Student: Which surface does this nanobody cover on its target, ribosomal RNA large subunit methyltransferase H?
Target: MKLLIVAVGQRVPDWAQTACNDYAKRLPPELKLELKAVKTEPRAGKTLASLLAAERGRIEAAIPRGAQVVALDERGTRLTTLALAERLRGWQLVGDTVALLVGGPDGLDPALRQAAHERIRLSDLTLPHALVRVLLIEQLYRAWSLHAGHPYHRE
Starting nanobody: QVQLVESGGGLVQAGGTLKLSCAASGSISSLNVLAWYRQAPGKQRELVASINRVGSTLYADSVKGRFTISKDNAENTLYLRMNSLKPEDTAVYYCKAISFDGPDDLEYWGQGTQVTVSS

Computed backbone of the complex, before any changes:
Amino acid sequence: MKLLIVAVGQRVPDWAQTACNDYAKRLPPELKLELKAVKTEPRAGKTLASLLAAERGRIEAAIPRGAQVVALDERGTRLTTLALAERLRGWQLVGDTVALLVGGPDGLDPALRQAAHERIRLSDLTLPHALVRVLLIEQLYRAWSLHAGHPYHRE
Amino acid sequence: QVQLVESGGGLVQAGGTLKLSCAASGSISSLNVLAWYRQAPGKQRELVASINRVGSTLYADSVKGRFTISKDNAENTLYLRMNSLKPEDTAVYYCKAISFDGPDDLEYWGQGTQVTVSS
């Protein structure tokens, strides 16, 4: 199966890019991870609705047909590492590409959140979007390592 | 609050067809995800099929091409048409609905309907 992360924001700090790359390469061949970063919409002179709609258009263009859409959203299901591991197994049973959507500073367009197949929340804490990207990839690897019995970080 | 009631289960021979229904106590047009899950004895509950608010469908690999999920907003009913049934499809089938409208996602489950496929 393919794990596609569609994230708003093409510029991230070097530490975030390094961490994303490090965890992504640890994933097994059966979990192909791809990260597609789309542009943040400039805020000047725009309503929030217009800004989010423009970012939505870029996100939708990056999602392949037939993909299972999972939105990262503060109102989504709170997951433990074990619960995320069970989710990952469920996604593998469907076998379609899973598109994980990470919004920009203003979140995801409501239309994307309403049309998602799932909404998940990695933490109750407010996190910078670069750190969310790193956390998501690390937690996907940790979730896989639990099912694989890999000795990653005391499990 | 949304109440979900499944019907249409029963005993069927392998190769047979069944249609499950899930009647909702309220409008399903506002629900973001409607789904069928199943649980075989000794196994965890697993996704069978889902349909979202815009009509996008997902199927477990084990049922692709055999099962069809659909909904009727006017009748507030979710359906699962199951063709080419196999003994391994034997399970309790559950209807699930998810609403994204509150501060947290709300999940609603039916009580389940038994499907038994004899060889």

Tutor: It covers the target's helix-to-strand stretch from R113 to R119, neighbouring Q68, and a patch around L93 to D96. Numbering runs sequentially along each chain, without an antibody scheme. Every structure and effect here comes from computational prediction rather than measurement. Each variant is compared with the parent sequence, the best design so far.

Student: Is the S50Y+F100V variant a stronger binder?

Tutor: No, it's predicted to be weaker, with no reliable pose. The binder's S50 in CDR2 only grazes target H117, while F100 in CDR3 lies against target R113, Q114 and R119. Tyrosine may crowd the first site, or valine underfill the second.

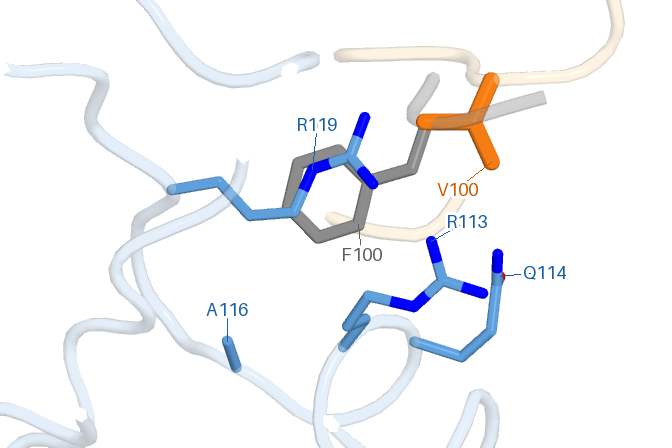
F100V laid onto the parent's pose near target R113, Q114 and R119, with the old side chain gray, the new one orange and target residues blue. In every panel, a dashed line is a polar contact in that particular model; a bond that most other predictions lack is treated as absent in the text.

Student: Would N52S make binding worse or better?

Tutor: Worse, the prediction says, and the pose becomes uncertain. In CDR2, N52 hydrogen-bonds to the backbone of target A115 and rests against H117. Serine is probably too short to do both.

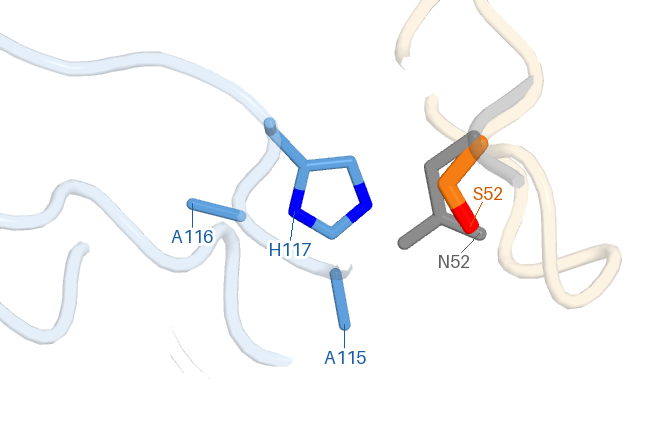
N52S overlaid on the parent's pose near target A115 and H117.

Student: If built, would S56T+G102R beat the parent sequence?

Tutor: Probably not; it's expected to fall short. CDR2's S56 hydrogen-bonds to target H117, and CDR3's G102 brushes target R75. Arginine there might be repelled, but without a dependable pose neither substitution can be singled out.

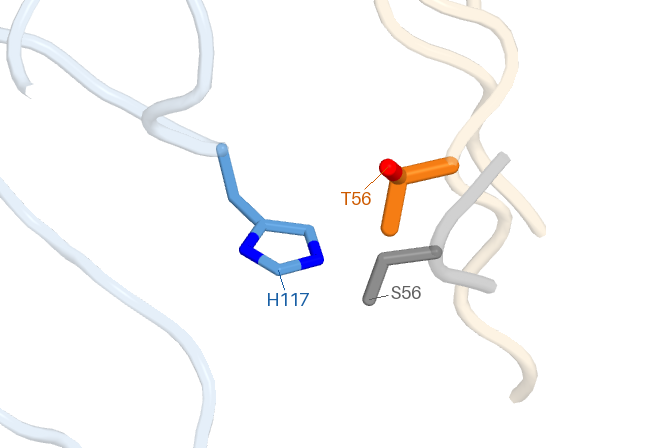
S56T beside target H117.

Student: Does N32S+D101R lose or gain affinity?

Tutor: It loses predicted affinity and has no clear placement. CDR1's N32 hydrogen-bonds to target Q114, including its backbone, while CDR3's D101 hardly meets it. Serine may not reach, or arginine may suit this arginine-rich surface poorly.

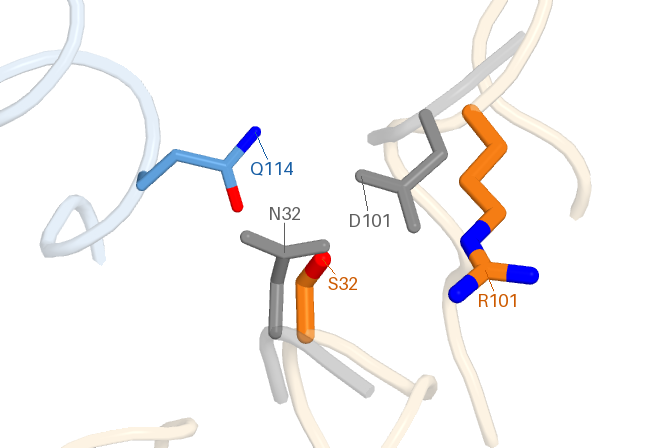
N32S+D101R beside target Q114.

Student: Is N32R+L58I a stronger binder?

Tutor: No, it's modelled as weaker, with an unresolved pose. It replaces the amide that bonds to target Q114 and reshapes CDR2's L58, which sits against target Q68 and H117. Either could be responsible.

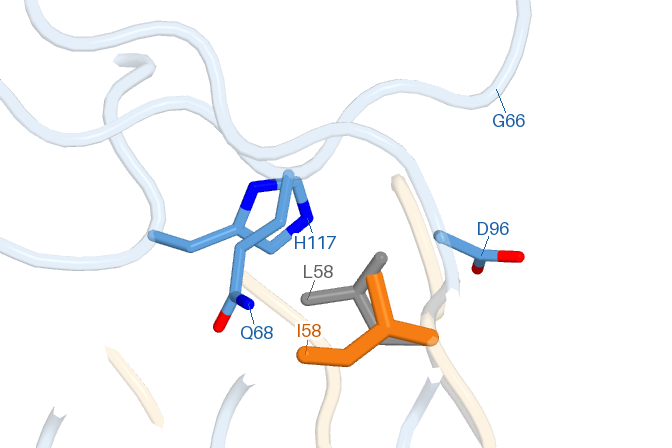
L58I near target Q68 and H117.

Student: Would L58M alone be worse or better?

Tutor: Worse, by prediction, and no pose is trustworthy. Methionine remains hydrophobic, but its longer, flexible chain may fit less well against target Q68 and H117.

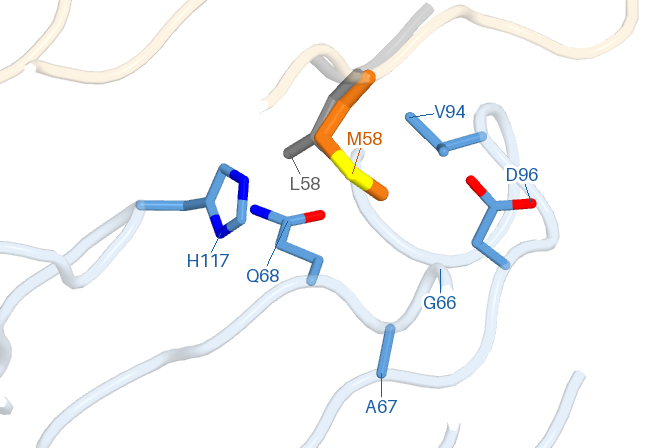
L58M near target Q68, V94 and H117.

Student: Would S56R beat the parent sequence?

Tutor: Most likely, yes, on the prediction. Serine's hydrogen bond to target H117 gives way to arginine packing against V69 and H117, and the binder's L58 now also meets target V94. The longer side chain probably helps by covering more surface. S56R is carried forward.

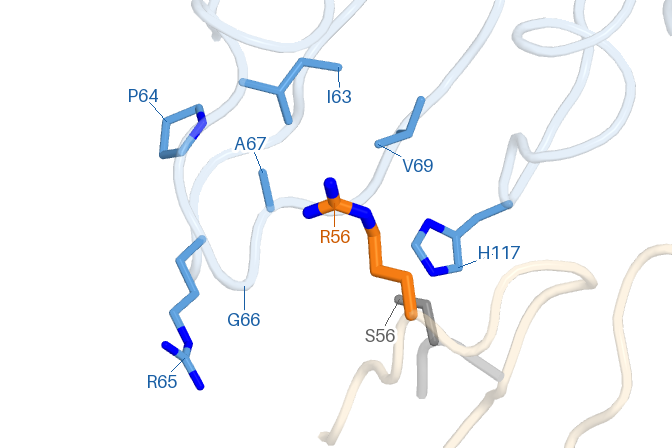
S56R near target P64, V69 and H117.

Student: Does R56V+L58D lose or gain affinity?

Tutor: The computed loss is large, and the pose is unreliable. Valine lacks arginine's reach toward target V69, while aspartate puts a charge where leucine meets target V94, near acidic D96. Both could hurt.

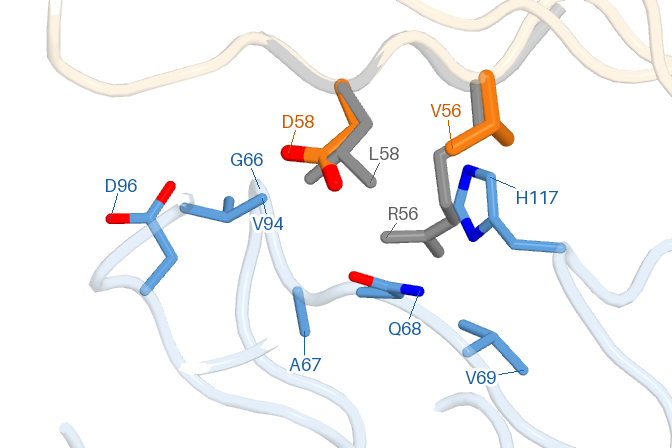
R56V+L58D laid onto the parent's pose near target V69, V94, D96 and H117.

Student: Is R56F+L58I a stronger binder?

Tutor: No, it's predicted to be far weaker, with no settled pose. A rigid ring may not follow arginine's path along target V69 and H117, though isoleucine's fit against Q68 could also be the cause.

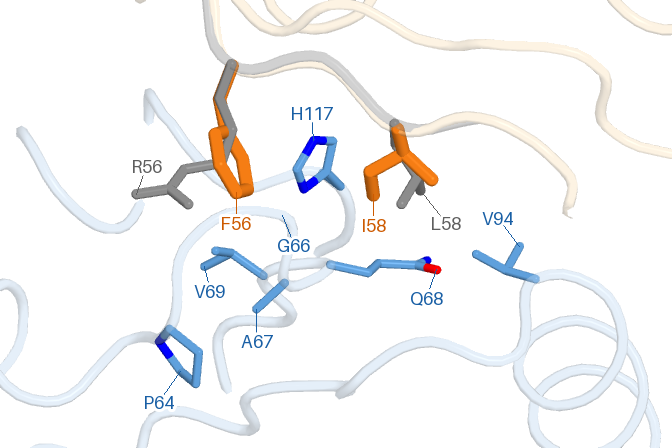
R56F+L58I overlaid on the parent's pose near target Q68, V69 and H117.

Student: Would N32I make binding worse or better?

Tutor: Much worse in the model, which cannot place it confidently. Isoleucine's side chain cannot hydrogen-bond to target Q114. With this substitution isolated, asparagine's polar contacts look important.

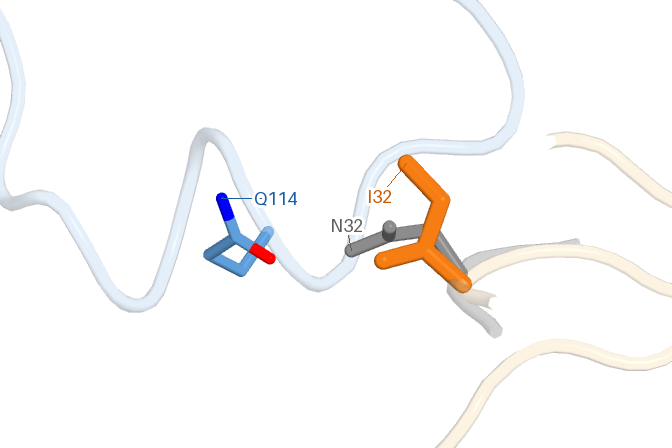
N32I laid onto the parent's pose beside target Q114.

Student: Would F100L+D105T beat the parent sequence?

Tutor: Probably not; it's expected to fall far short, with a doubtful pose. Leucine removes the ring lying against target R113, Q114 and R119. CDR3's D105 hydrogen-bonds to target T77 and forms a salt bridge with R119, which neutral threonine cannot keep.

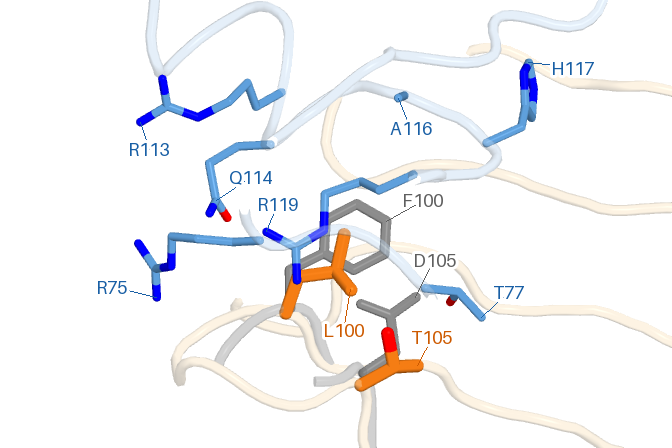
F100L+D105T overlaid on the parent's pose near target T77, Q114 and R119.

Student: Does L58V+F100Y lose or gain affinity?

Tutor: It gains predicted affinity. V58 keeps target Q68 and H117 but leaves V94, which the binder's framework L47 now meets. Y100 stays against target Q114 and R119 and hydrogen-bonds to the backbone of A116 and H117, plausibly through its hydroxyl. Binder R56 and D61 gain hydrogen bonds to the backbones of target P64 and V94, respectively, while binder D104 loses its salt bridge to target R121. The credit cannot be divided, and both substitutions join the parent sequence.

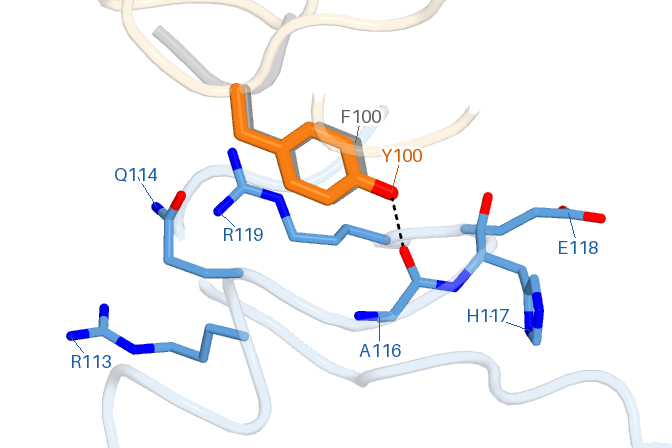
F100Y near target Q114, A116, H117 and R119.

Student: Is Y100F+G102S a stronger binder?

Tutor: No, it's computed to be much weaker. Phenylalanine packs broadly along target R113 to R119 but lacks tyrosine's hydrogen bonds. S102 loses the bond that glycine's backbone makes to target R75, perhaps by altering the loop's shape. Binder D105 regains target T77, while binder D61 leaves target G95.

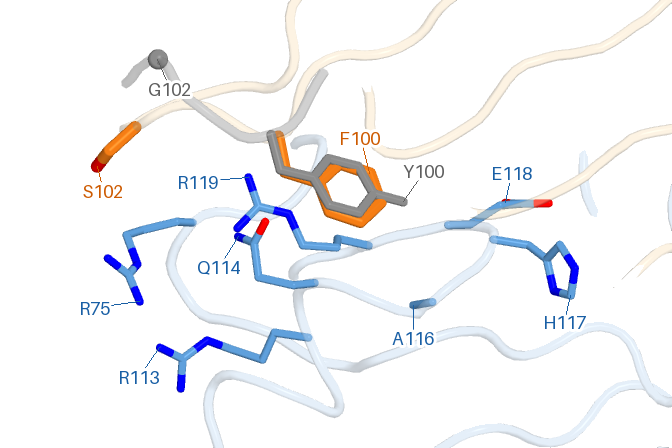
Y100F+G102S near target R75, A116, H117 and R119.

Student: Would Y100E+G102W be worse or better?

Tutor: Far worse, as modelled, with no credible pose. Glutamate might seem suited to the target's arginines, but it gives up the ring against Q114 and R119. Bulky tryptophan may also disturb the backbone bond to R75.

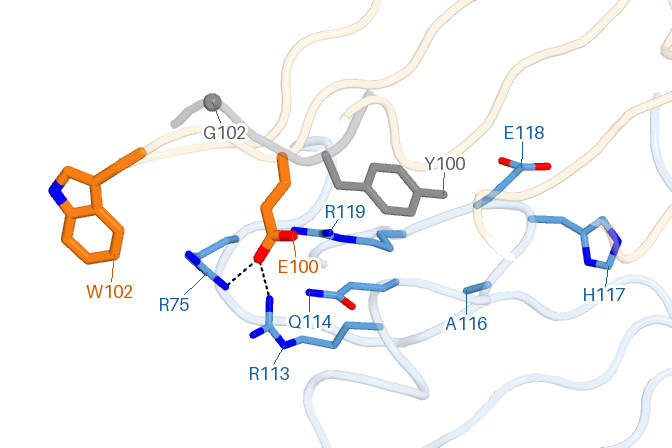
Y100E+G102W near target R75, Q114 and R119.

Student: Would V54I+T57I beat the parent sequence?

Tutor: Most likely, yes, according to the prediction. In CDR2, I54 rests on target A115 as valine does, and I57 only skims G66, like threonine. Framework Q44 gains packing against target L93, but the contacts don't clearly explain the improvement. Both substitutions are kept.

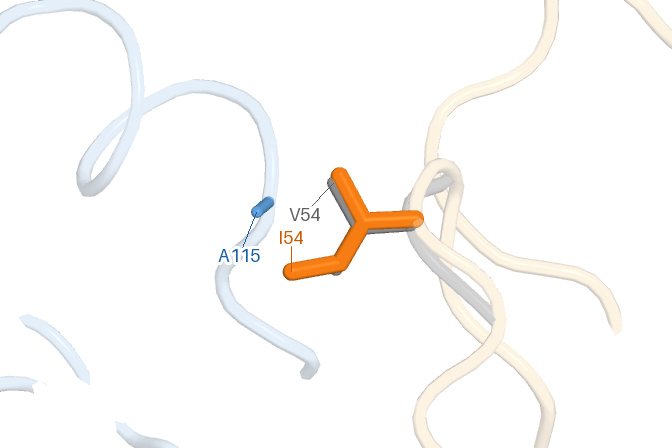
V54I beside target A115.

Student: Does N52Y+R53H lose or gain affinity?

Tutor: It loses a great deal of predicted affinity, and its placement is unclear. N52 bonds to the backbone of target A115, and its CDR2 neighbour R53 to target Q114. Tyrosine may be too bulky, or histidine too short, to preserve those bonds.

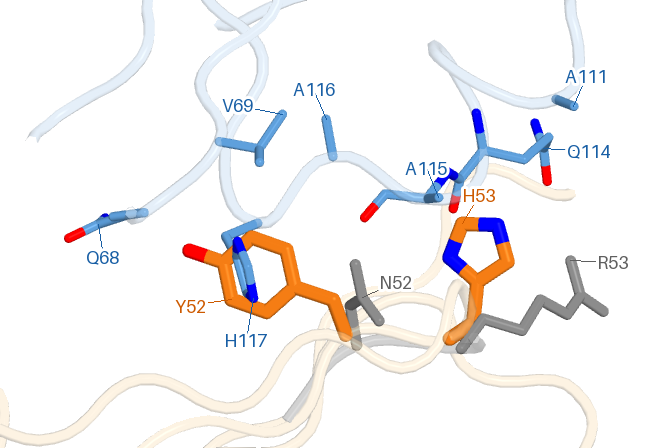
N52Y+R53H laid onto the parent's pose near target Q114, A115 and H117.

Student: Is N32F a stronger binder?

Tutor: No, it's expected to be far weaker, without a convincing pose. Like isoleucine, phenylalanine has no polar group for target Q114, and extra bulk apparently doesn't compensate.

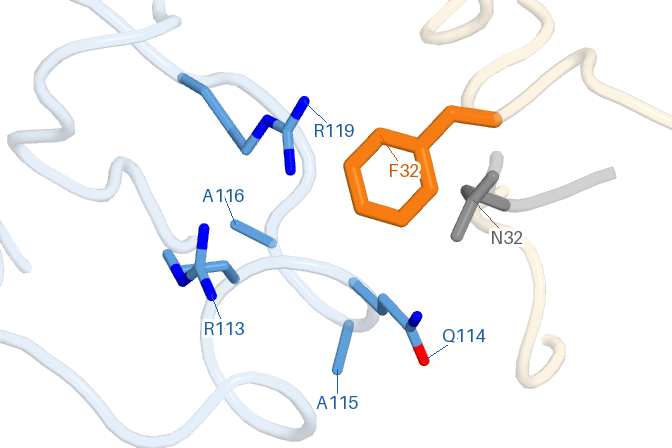
N32F near target R113, Q114 and A115.

Student: Which design is best overall?

Tutor: The one carrying V54I+S56R+T57I+L58V+F100Y. It is predicted to bind far better than the start, with a confidently modelled interface.
Final sequence: QVQLVESGGGLVQAGGTLKLSCAASGSISSLNVLAWYRQAPGKQRELVASINRIGRIVYADSVKGRFTISKDNAENTLYLRMNSLKPEDTAVYYCKAISYDGPDDLEYWGQGTQVTVSS

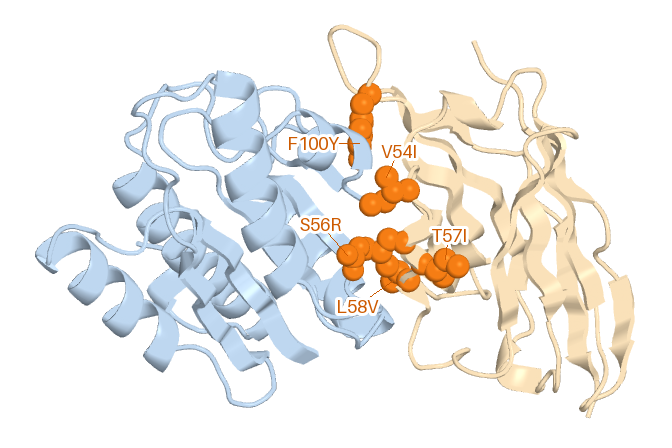
The final complex, with the target pale blue, the binder pale orange and side chains that differ from the start as orange spheres.

Student: What does this target want from a binder?

Tutor: The predictions favor hydrogen bonds and close packing along target Q114 to R119. Keep the binder's asparagines at 32 and 52, which bond to Q114 and A115, and a long arginine at 56, which ends up against target I63 and H117 and bonds to the backbone of P64. Single substitutions support those choices.

Evidence from paired substitutions favors tyrosine at binder position 100 for packing and backbone bonding, glycine at 102 beside target R75, arginine at 53 for Q114, and aspartate at 105 for R119. Branched hydrophobic residues suit 54 and 58, with isoleucine against target A115 and valine against Q68 and H117. Framework L47, D61 and K64 cover target V94 to D96, though no variant tests them.

Avoid hydrophobic residues at 32, serine at 52 and methionine at 58. Removing the ring at 100 or replacing glycine at 102 also looks unfavorable, although each occurs only alongside another substitution.